# Antibody variants against ribosomal protein eL30

The target is large ribosomal subunit protein eL30 from Methanothrix thermoacetophila.

Target sequence (residues named without a prefix): MINIDRALRSSIRTGKVVLGSNSSLEHGLRGDAKLIIYASDCPEHVRQKLRSLEVPVYAYQSSGRDLGAACGKPFPVAALAVIEPGDSEIMALLREIRGVANE

Starting antibody Fv (heavy chain H: and light chain L:, each numbered sequentially): VH: QVQLVQSGAEVKKPGASVKVSCKASGYTFTDYSIHWVRQAPGQGLEWMGYIYPVNGEAKYHQNFKDRVTMTRDTSISTAYMELSRLRSDDTAVYYCARNGSRPDVRAWIAYWGQGTTVTVSS VL: DIVMSQSPSSLSASVGDRVTITCKSSQSLYVDILDKNFLAWYQQKPGKSPKLLIYWGSSRLSGVPDRFSGSGSGTDFTLTISSLQPEDFATYYCQQRADGYTFGQGTKLEIK

A model of the two together, with the target as the first chain:
């Protein structure tokens, strides 16, 4: 069982996570983002830009409101970038979450 | 110390396939993409694509997308590039490469394997 | 694809010379949100792997001698070697990553 919300909370607590579409794009272009997560209601033109980055991208299965709540925030989060995973298993969870090419 | 060590030289016939390996050491293999770049004799560098080892996602340059497959085995920290339906103009040195470690260099390829010569001849 | 054109294709120079290599891109490499250019310079000696010299247009990688400098912005970029040394005879490539990855065709620097 994979609990990405718990892993994300751990990264926020013990690592570095930036919230927001522009911050996520900036860090992705800079090359220091290790993972980008976008919400199910993230605008398509934003998703396209994020998917073009040289960063693993995960499509969160729920809304920006739910993603914001998972981050412990009272506001919606359309996208976020993990800069430092910290003590989180969030990077290891990507192996178990099939959203792209396998092997 | 980051190292990328590639498999040895290959001689192939037209129509065959070749699979080049790239063993990574000195860092967490799943944290960085692996690029593949080739160089034909006397020619410049040609980017072929990259793979993210964490989930196996690969992106290919359009010139190779129907003939190249990039894979990895995270248990042995090794990336692979397989090129099928080989032609004589696929004769080249094939490099694996990784982006830099420092935050300001992470957008740029900075570590290179030693190269693998693939010769395609009848 | 963004096309990268280097000039000259080759040149001969003597130790101690100042050398200038240019690179032009078919589209701007300037990235507004970062205030940086998506351009790098690589050096390659015969039989060896390429080595990164300059990134973000003008930033010199640690360990690269300060006689190497990069300048320019947008579509026009220059690599300068201020006082050529024997170990600098090599082929030099510019490289963009604003849209995919494209290398210039290379500039071969030979001893005169």
């Amino acid at each position: 069982m994979i609990n990405i919300d718990r892993a994300l909370r751990s990264s926020i607590r013990t690592g570095k996570v930036v919230l927001g579409s522009n911050s996520s794009l900036e860090h992705g272009l800079r090359g220091d983002a290790k993972l980008i997560i976008y919400a199910s209601d993230c605008p398509e033109h934003v998703r396209q830009k994020l998917r073009s980055l040289e960063v693993p991208v995960y499509a969160y299965q729920s809304s920006g409101r739910d993603l914001g709540a998972a981050c412990g925030k009272p506001f919606p989060v359309a996208a976020l970038a993990v800069i430092e995973p910290g003590d989180s298993e969030i990077m290891a969870l990507l192996r178990e979450i099939r959203g792209v090419a396998n092997e | 110390q980051v190292q990328l060590v590639q498999s040895g030289a290959e001689v192939k016939k037209p129509g065959a396939s070749v699979k080049v390996s790239c063993k990574a050491s000195g860092y967490t293999f799943t944290d960085y993409s692996i690029h593949w770049v080739r160089q034909a004799p006397g020619q410049g560098l040609e980017w072929m694509g990259y793979i993210y080892p964490v989930n196996g996602e690969a992106k290919y340059h359009q010139n190779f997308k129907d003939r190249v497959t990039m894979t990895r085995d995270t248990s042995i920290s090794t990336a692979y590039m397989e090129l099928s339906r080989l032609r004589s103009d696929d004769t080249a040195v094939y490099y694996c490469a990784r982006n830099g470690s420092r935050p300001d260099v992470r957008a740029w390829i900075a570590y290179w394997g030693q190269g693998t010569t693939v010769t395609v001849s009848s | 694809d963004i096309v990268m054109s280097q000039s000259p294709s080759s040149l001969s120079a003597s130790v101690g010379d100042r050398v200038t290599i240019t690179c032009k891109s078919s589209q701007s490499l300037y990235v507004d949100i970062l205030d940086k250019n998506f351009l790098a310079w690589y050096q390659q000696k015969p039989g060896k792997s390429p080595k990164l010299l300059i990134y973000w247009g003008s930033s010199r990688l640690s360990g690269v001698p300060d006689r190497f400098s990069g300048s320019g912005s947008g579509t026009d970029f220059t690599l300068t070697i201020s006082s050529l040394q024997p170990e600098d005879f090599a082929t030099y490539y510019c490289q963009q990553r604003a849209d995919g990855y494209t290398f210039g065709q290379g500039t071969k620097l030979e001893i005169k």

Every structure and outcome here is a computed prediction, untested by experiment.

## 1. What do H:Ala107→Val and L:Phe38→Lys do together?

Result: The modelled interaction gets much weaker. Originally, H:Ala107 in CDR-H3 grazes target Leu29, Arg30 and Gly31, while L:Phe38 in CDR-L1 rests against Leu29. The variant cannot be placed reliably. A charge beside hydrophobic Leu29 may be costly, but neither mutation can be blamed alone.

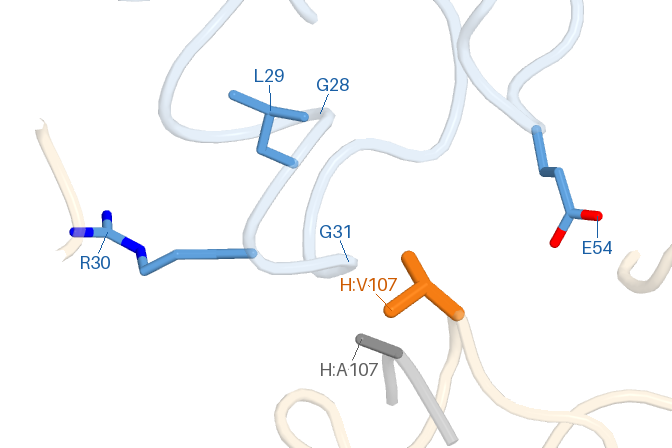
H:Ala107→Val, old side chain gray and new orange, with target Gly28 to Gly31 and Glu54 in blue. Dashes in these pictures mark polar contacts in a single prediction; the description keeps to bonds found in a majority of the models.

## 2. How does H:Pro103→Gly fare in CDR-H3?

Result: It is predicted to be severely damaging. Proline only brushes Arg30, so contacts hardly explain why the variant's placement becomes uncertain. Its ring may hold a loop shape that flexible glycine cannot.

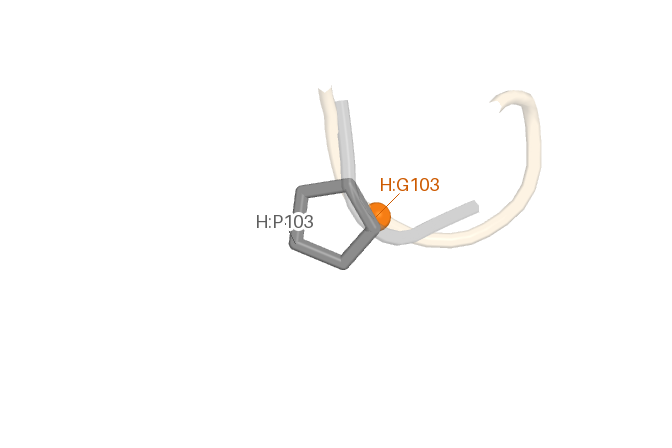
H:Pro103→Gly, overlaid on the earlier design's pose.

## 3. What follows from pairing H:Asp31→Lys with H:Arg106→Ser?

Result: By the model, this variant is far less likely to bind. H:Asp31 in CDR-H1 forms a salt bridge with Lys34, and H:Arg106 in CDR-H3 lies against Gly31, near that same lysine. Replacing both leaves no dependable pose. Charge reversal, lost packing or both could be responsible.

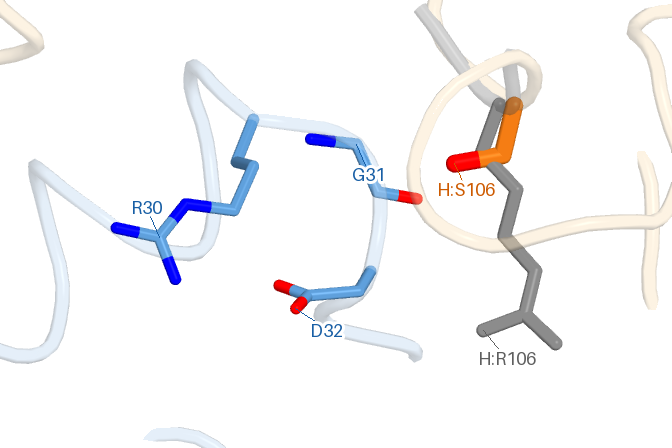
H:Arg106→Ser on the earlier design's pose, with target Arg30, Gly31 and Asp32.

## 4. What does L:Ile33→Val do in CDR-L1?

Result: The modelled interaction weakens sharply. Isoleucine leans on Glu26 in a target helix, whereas the valine variant finds no convincing placement. One carbon smaller, valine may fall short of that surface.

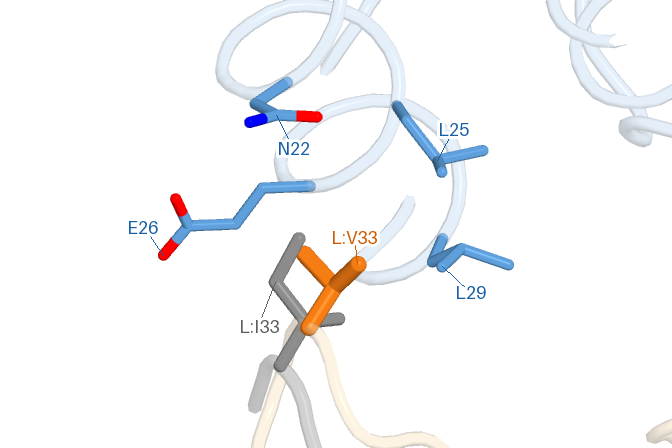
L:Ile33→Val with target Asn22, Leu25, Glu26 and Leu29.

## 5. How does CDR-H1 take H:Asp31→Glu?

Result: The mutation is predicted to be tolerated, but is not kept. The salt bridge with Lys34 fades to a glancing contact, suggesting that this exact pairing contributes little.

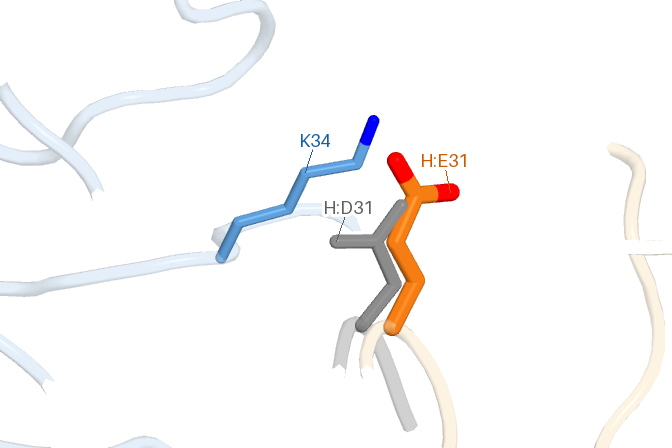
H:Asp31→Glu beside target Lys34.

## 6. What about L:Ile33→Thr?

Result: Binding becomes far less likely, by the model. Isoleucine's packing against Glu26 gives way to an uncertain pose. Polar threonine and nonpolar valine are similar in size and fare alike, which points to lost reach.

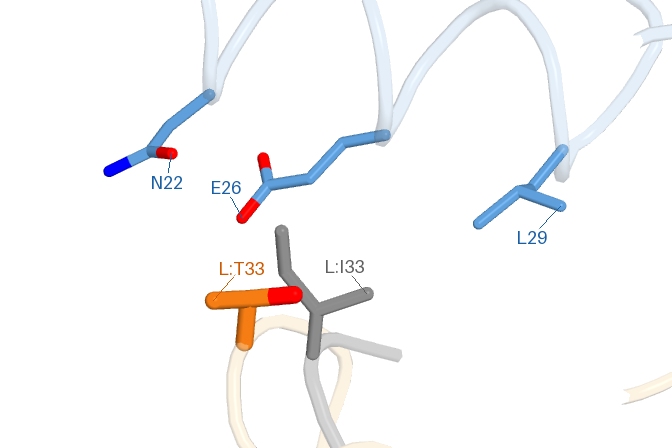
L:Ile33→Thr with target Asn22, Glu26 and Leu29.

## 7. What happens next door, with L:Leu34→Val?

Result: The modelled interaction gets stronger, and this variant replaces the start as the running best. Valine keeps leucine's contacts with Glu26, Leu29 and Arg30, and its backbone gains a hydrogen bond to Arg30. Elsewhere, H:Ser33 now meets Glu54, and H:Arg106 no longer sits near the like charge of target Lys34. The shorter hydrophobic side chain may let CDR-L1 settle better against the helix.

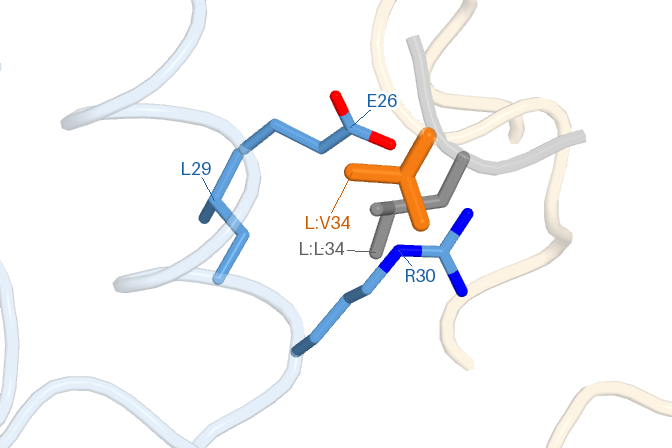
L:Leu34→Val with target Glu26, Leu29 and Arg30.

## 8. What does the charge reversal L:Lys36→Asp do?

Result: The modelled interaction is about unchanged, and the running best stands. This CDR-L1 lysine only skims Arg30, and aspartate makes no lasting target contact. The position seems too peripheral for its charge to matter.

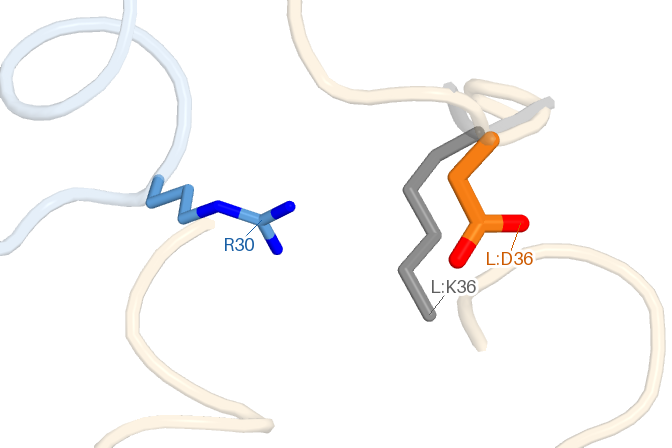
L:Lys36→Asp with target Arg30.

## 9. How does H:Tyr52→Pro fare in CDR-H2?

Result: It is predicted to be highly damaging. Tyrosine lies against Pro56 in a target loop, and the variant has no trustworthy pose. Proline removes the aromatic surface and constrains the backbone, either of which could account for this.

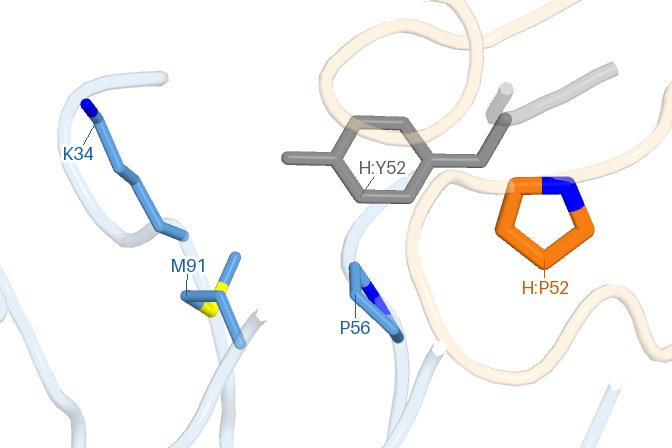
H:Tyr52→Pro with target Lys34, Pro56 and Met91.

## 10. What comes of H:Asn99→Tyr in CDR-H3?

Result: The modelled interaction gets far weaker. Like asparagine, tyrosine hydrogen-bonds to Glu54, and it adds packing there, but the L:Val34 backbone loses its bond to Arg30. These contacts do not readily explain so large a drop. Perhaps the ring crowds the polar groups around Glu54.

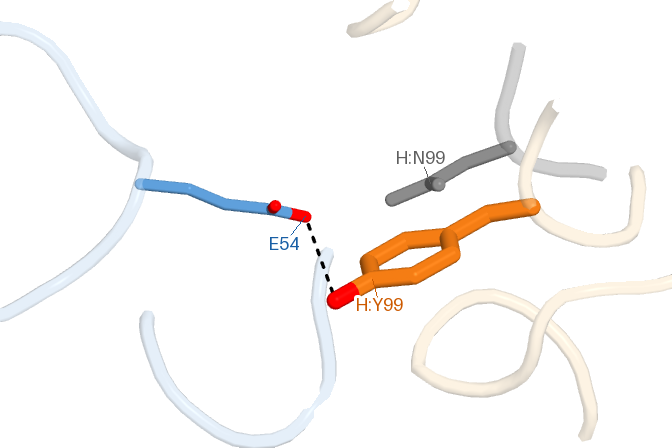
H:Asn99→Tyr beside target Glu54.

## 11. What is the effect of H:Arg106→Gln?

Result: The model makes this variant much less likely to bind. In the running best, arginine covers Gly31 and Asp32 in a target loop. With glutamine the placement is unreliable, possibly because it is too small to span that surface.

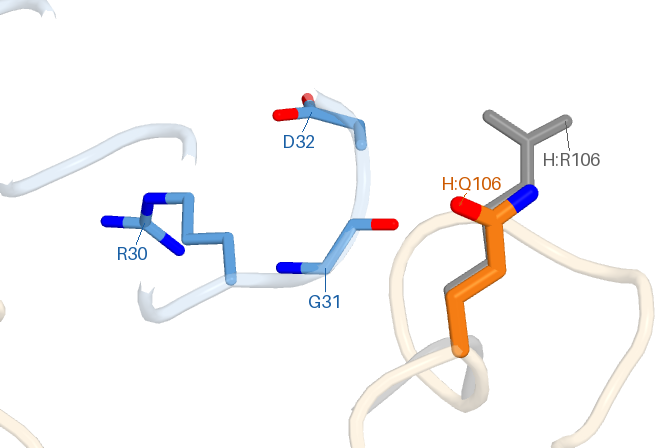
H:Arg106→Gln on the earlier design's pose, with target Arg30, Gly31 and Asp32.

## 12. How does CDR-L1 respond to L:Phe38→Leu?

Result: The mutation is predicted to be advantageous and is carried forward. Leucine only grazes Leu29, where phenylalanine makes fuller contact. H:Asn55 gains a contact with Arg98, while the L:Val34 backbone bond to Arg30 disappears. The contacts give no clear reason for the gain, though a smaller hydrophobic residue may ease the overall fit.

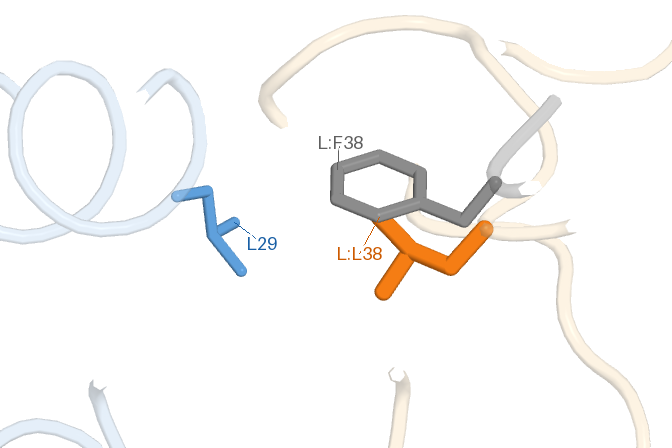
L:Phe38→Leu beside target Leu29.

## 13. What does H:Arg106→Tyr change?

Result: It is predicted to be tolerated, and the running best keeps arginine. Tyrosine also covers Gly31 and Asp32, although H:Ala107 loses its packing against Arg30. Taken with glutamine, this suggests that size matters more here than positive charge.

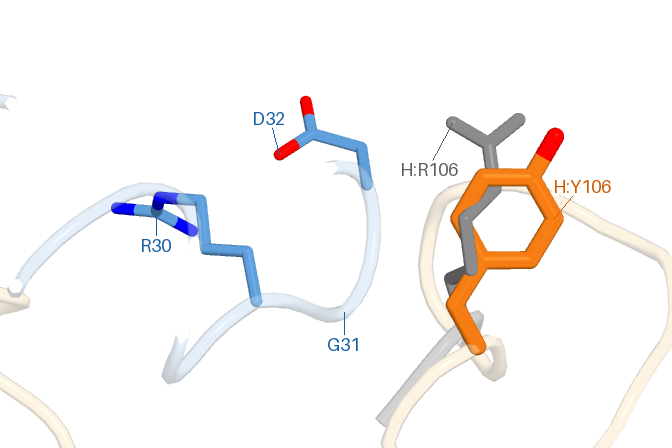
H:Arg106→Tyr with target Arg30, Gly31 and Asp32.

## 14. What happens with H:Lys59→Trp in CDR-H2?

Result: The modelled interaction becomes much weaker. Lysine donates a hydrogen bond to the backbone of Arg51, and the variant cannot be positioned with confidence. A bulky, rigid ring probably cannot reach that backbone as a slender, flexible chain does.

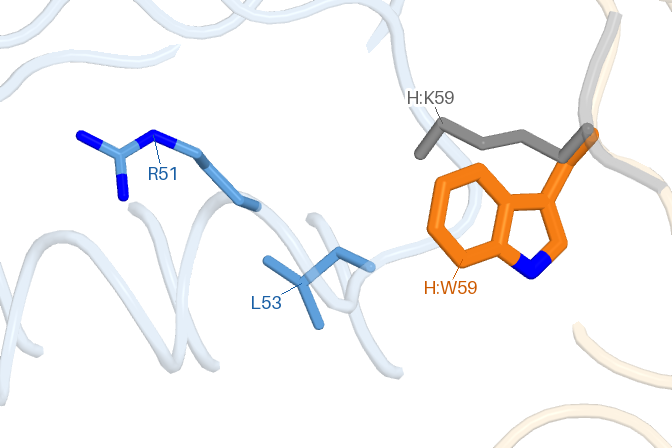
H:Lys59→Trp on the earlier design's pose, with target Arg51 and Leu53.

## 15. What does removing a hydroxyl with H:Tyr52→Phe do?

Result: The variant is more likely to bind, by the model, and becomes the running best. Both rings lie along Glu54, Val55 and Pro56. Tyrosine's hydrogen bond to the Val55 backbone goes, as does the contact between H:Asn55 and Arg98. Those losses do not explain a gain, but the hydroxyl's bond may not repay the cost of shedding its water.

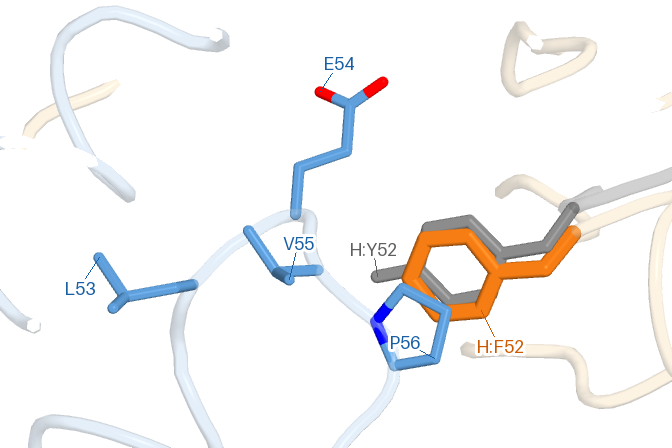
H:Tyr52→Phe with target Leu53, Glu54, Val55 and Pro56.

## 16. How does L:Val34→Asn fare?

Result: It is predicted to be very damaging. Valine nestles against Glu26, Leu29 and Arg30, while asparagine yields no reliable pose. A polar amide presumably suits neither Leu29 nor the carbon stems of its charged neighbours.

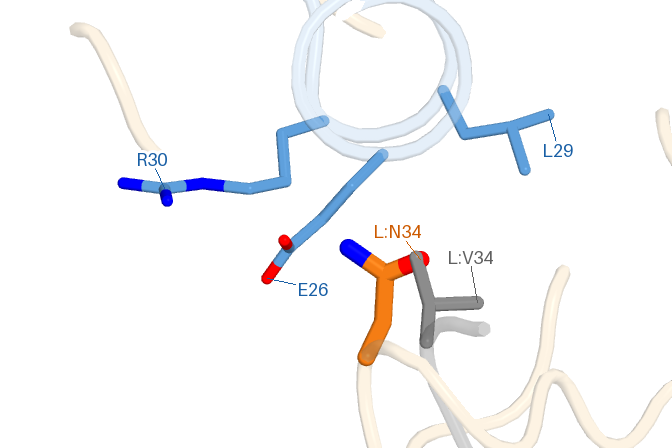
L:Val34→Asn with target Glu26, Leu29 and Arg30.

## 17. What does H:Val54→Met do in CDR-H2?

Result: The modelled interaction stays roughly level, so the mutation is not adopted. Valine contacts Leu94, whereas methionine meets Pro56 and Met91, and H:Asp31 gains packing against Lys34. One set of hydrophobic contacts seems to be traded for another.

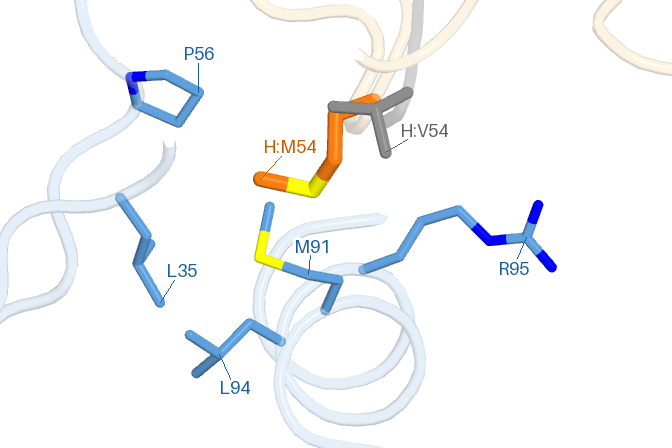
H:Val54→Met with target Leu35, Pro56, Met91, Leu94 and Arg95.

## 18. What do H:Val54→Ile and L:Asp35→Asn do together?

Result: The modelled interaction strengthens, and both mutations are kept. Isoleucine retains valine's contact with Leu94 and adds Met91, while the L:Val34 backbone regains its bond to Arg30. In CDR-L1, neither L:Asp35 nor L:Asn35 touches the target steadily. Broader hydrophobic packing is a plausible cause, but an indirect effect of the asparagine cannot be excluded.

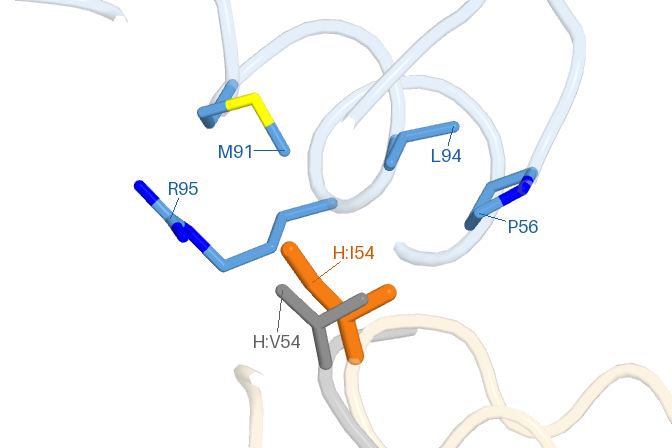
H:Val54→Ile with target Pro56, Met91, Leu94 and Arg95.

## What does this target want from a binder?

Variant 18 is the overall best and, by the model, far more likely to bind than the start. It carries H:Tyr52→Phe, H:Val54→Ile, L:Leu34→Val, L:Asp35→Asn and L:Phe38→Leu.

Final sequence: VH: QVQLVQSGAEVKKPGASVKVSCKASGYTFTDYSIHWVRQAPGQGLEWMGYIFPINGEAKYHQNFKDRVTMTRDTSISTAYMELSRLRSDDTAVYYCARNGSRPDVRAWIAYWGQGTTVTVSS VL: DIVMSQSPSSLSASVGDRVTITCKSSQSLYVDIVNKNLLAWYQQKPGKSPKLLIYWGSSRLSGVPDRFSGSGSGTDFTLTISSLQPEDFATYYCQQRADGYTFGQGTKLEIK

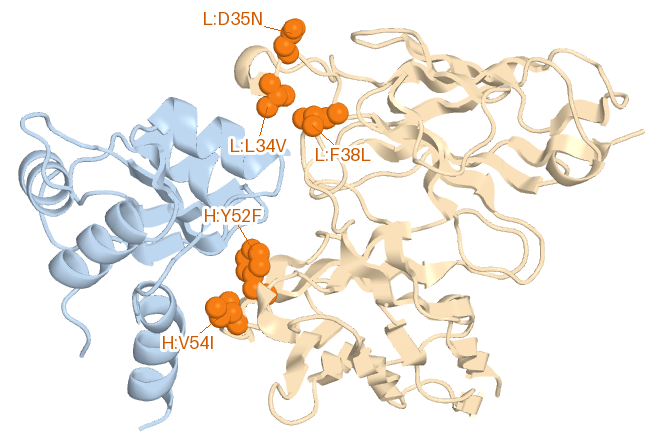
The final complex, target pale blue and binder pale orange, with side chains that differ from the start as orange spheres.

The predictions favor a polar pocket around target Glu54, with a salt bridge from L:Arg97 and hydrogen bonds from H:Ser33, H:His35, H:Asn99 and L:Tyr101. Of these, only H:Asn99 is varied, and bulky tyrosine fares poorly there. Nearby, they favor aromatic H:Phe52 along the Glu54 to Pro56 loop and a slender donor, H:Lys59, at the Arg51 backbone. Hydrophobic H:Ile54 spans Met91 and Leu94, though its benefit is seen only alongside L:Asn35.

Along the helix bearing Glu26 to Arg30, the predictions favor hydrophobic side chains of particular sizes: L:Ile33, L:Val34 and L:Leu38. Over Gly31 and Asp32, they favor a large residue, H:Arg106 or tyrosine.

They argue against shortening L:Ile33 or H:Arg106, making L:Val34 polar, and putting large rings in place of H:Lys59 or H:Asn99. They also disfavor glycine in place of H:Pro103 and proline in place of the aromatic ring at H:52.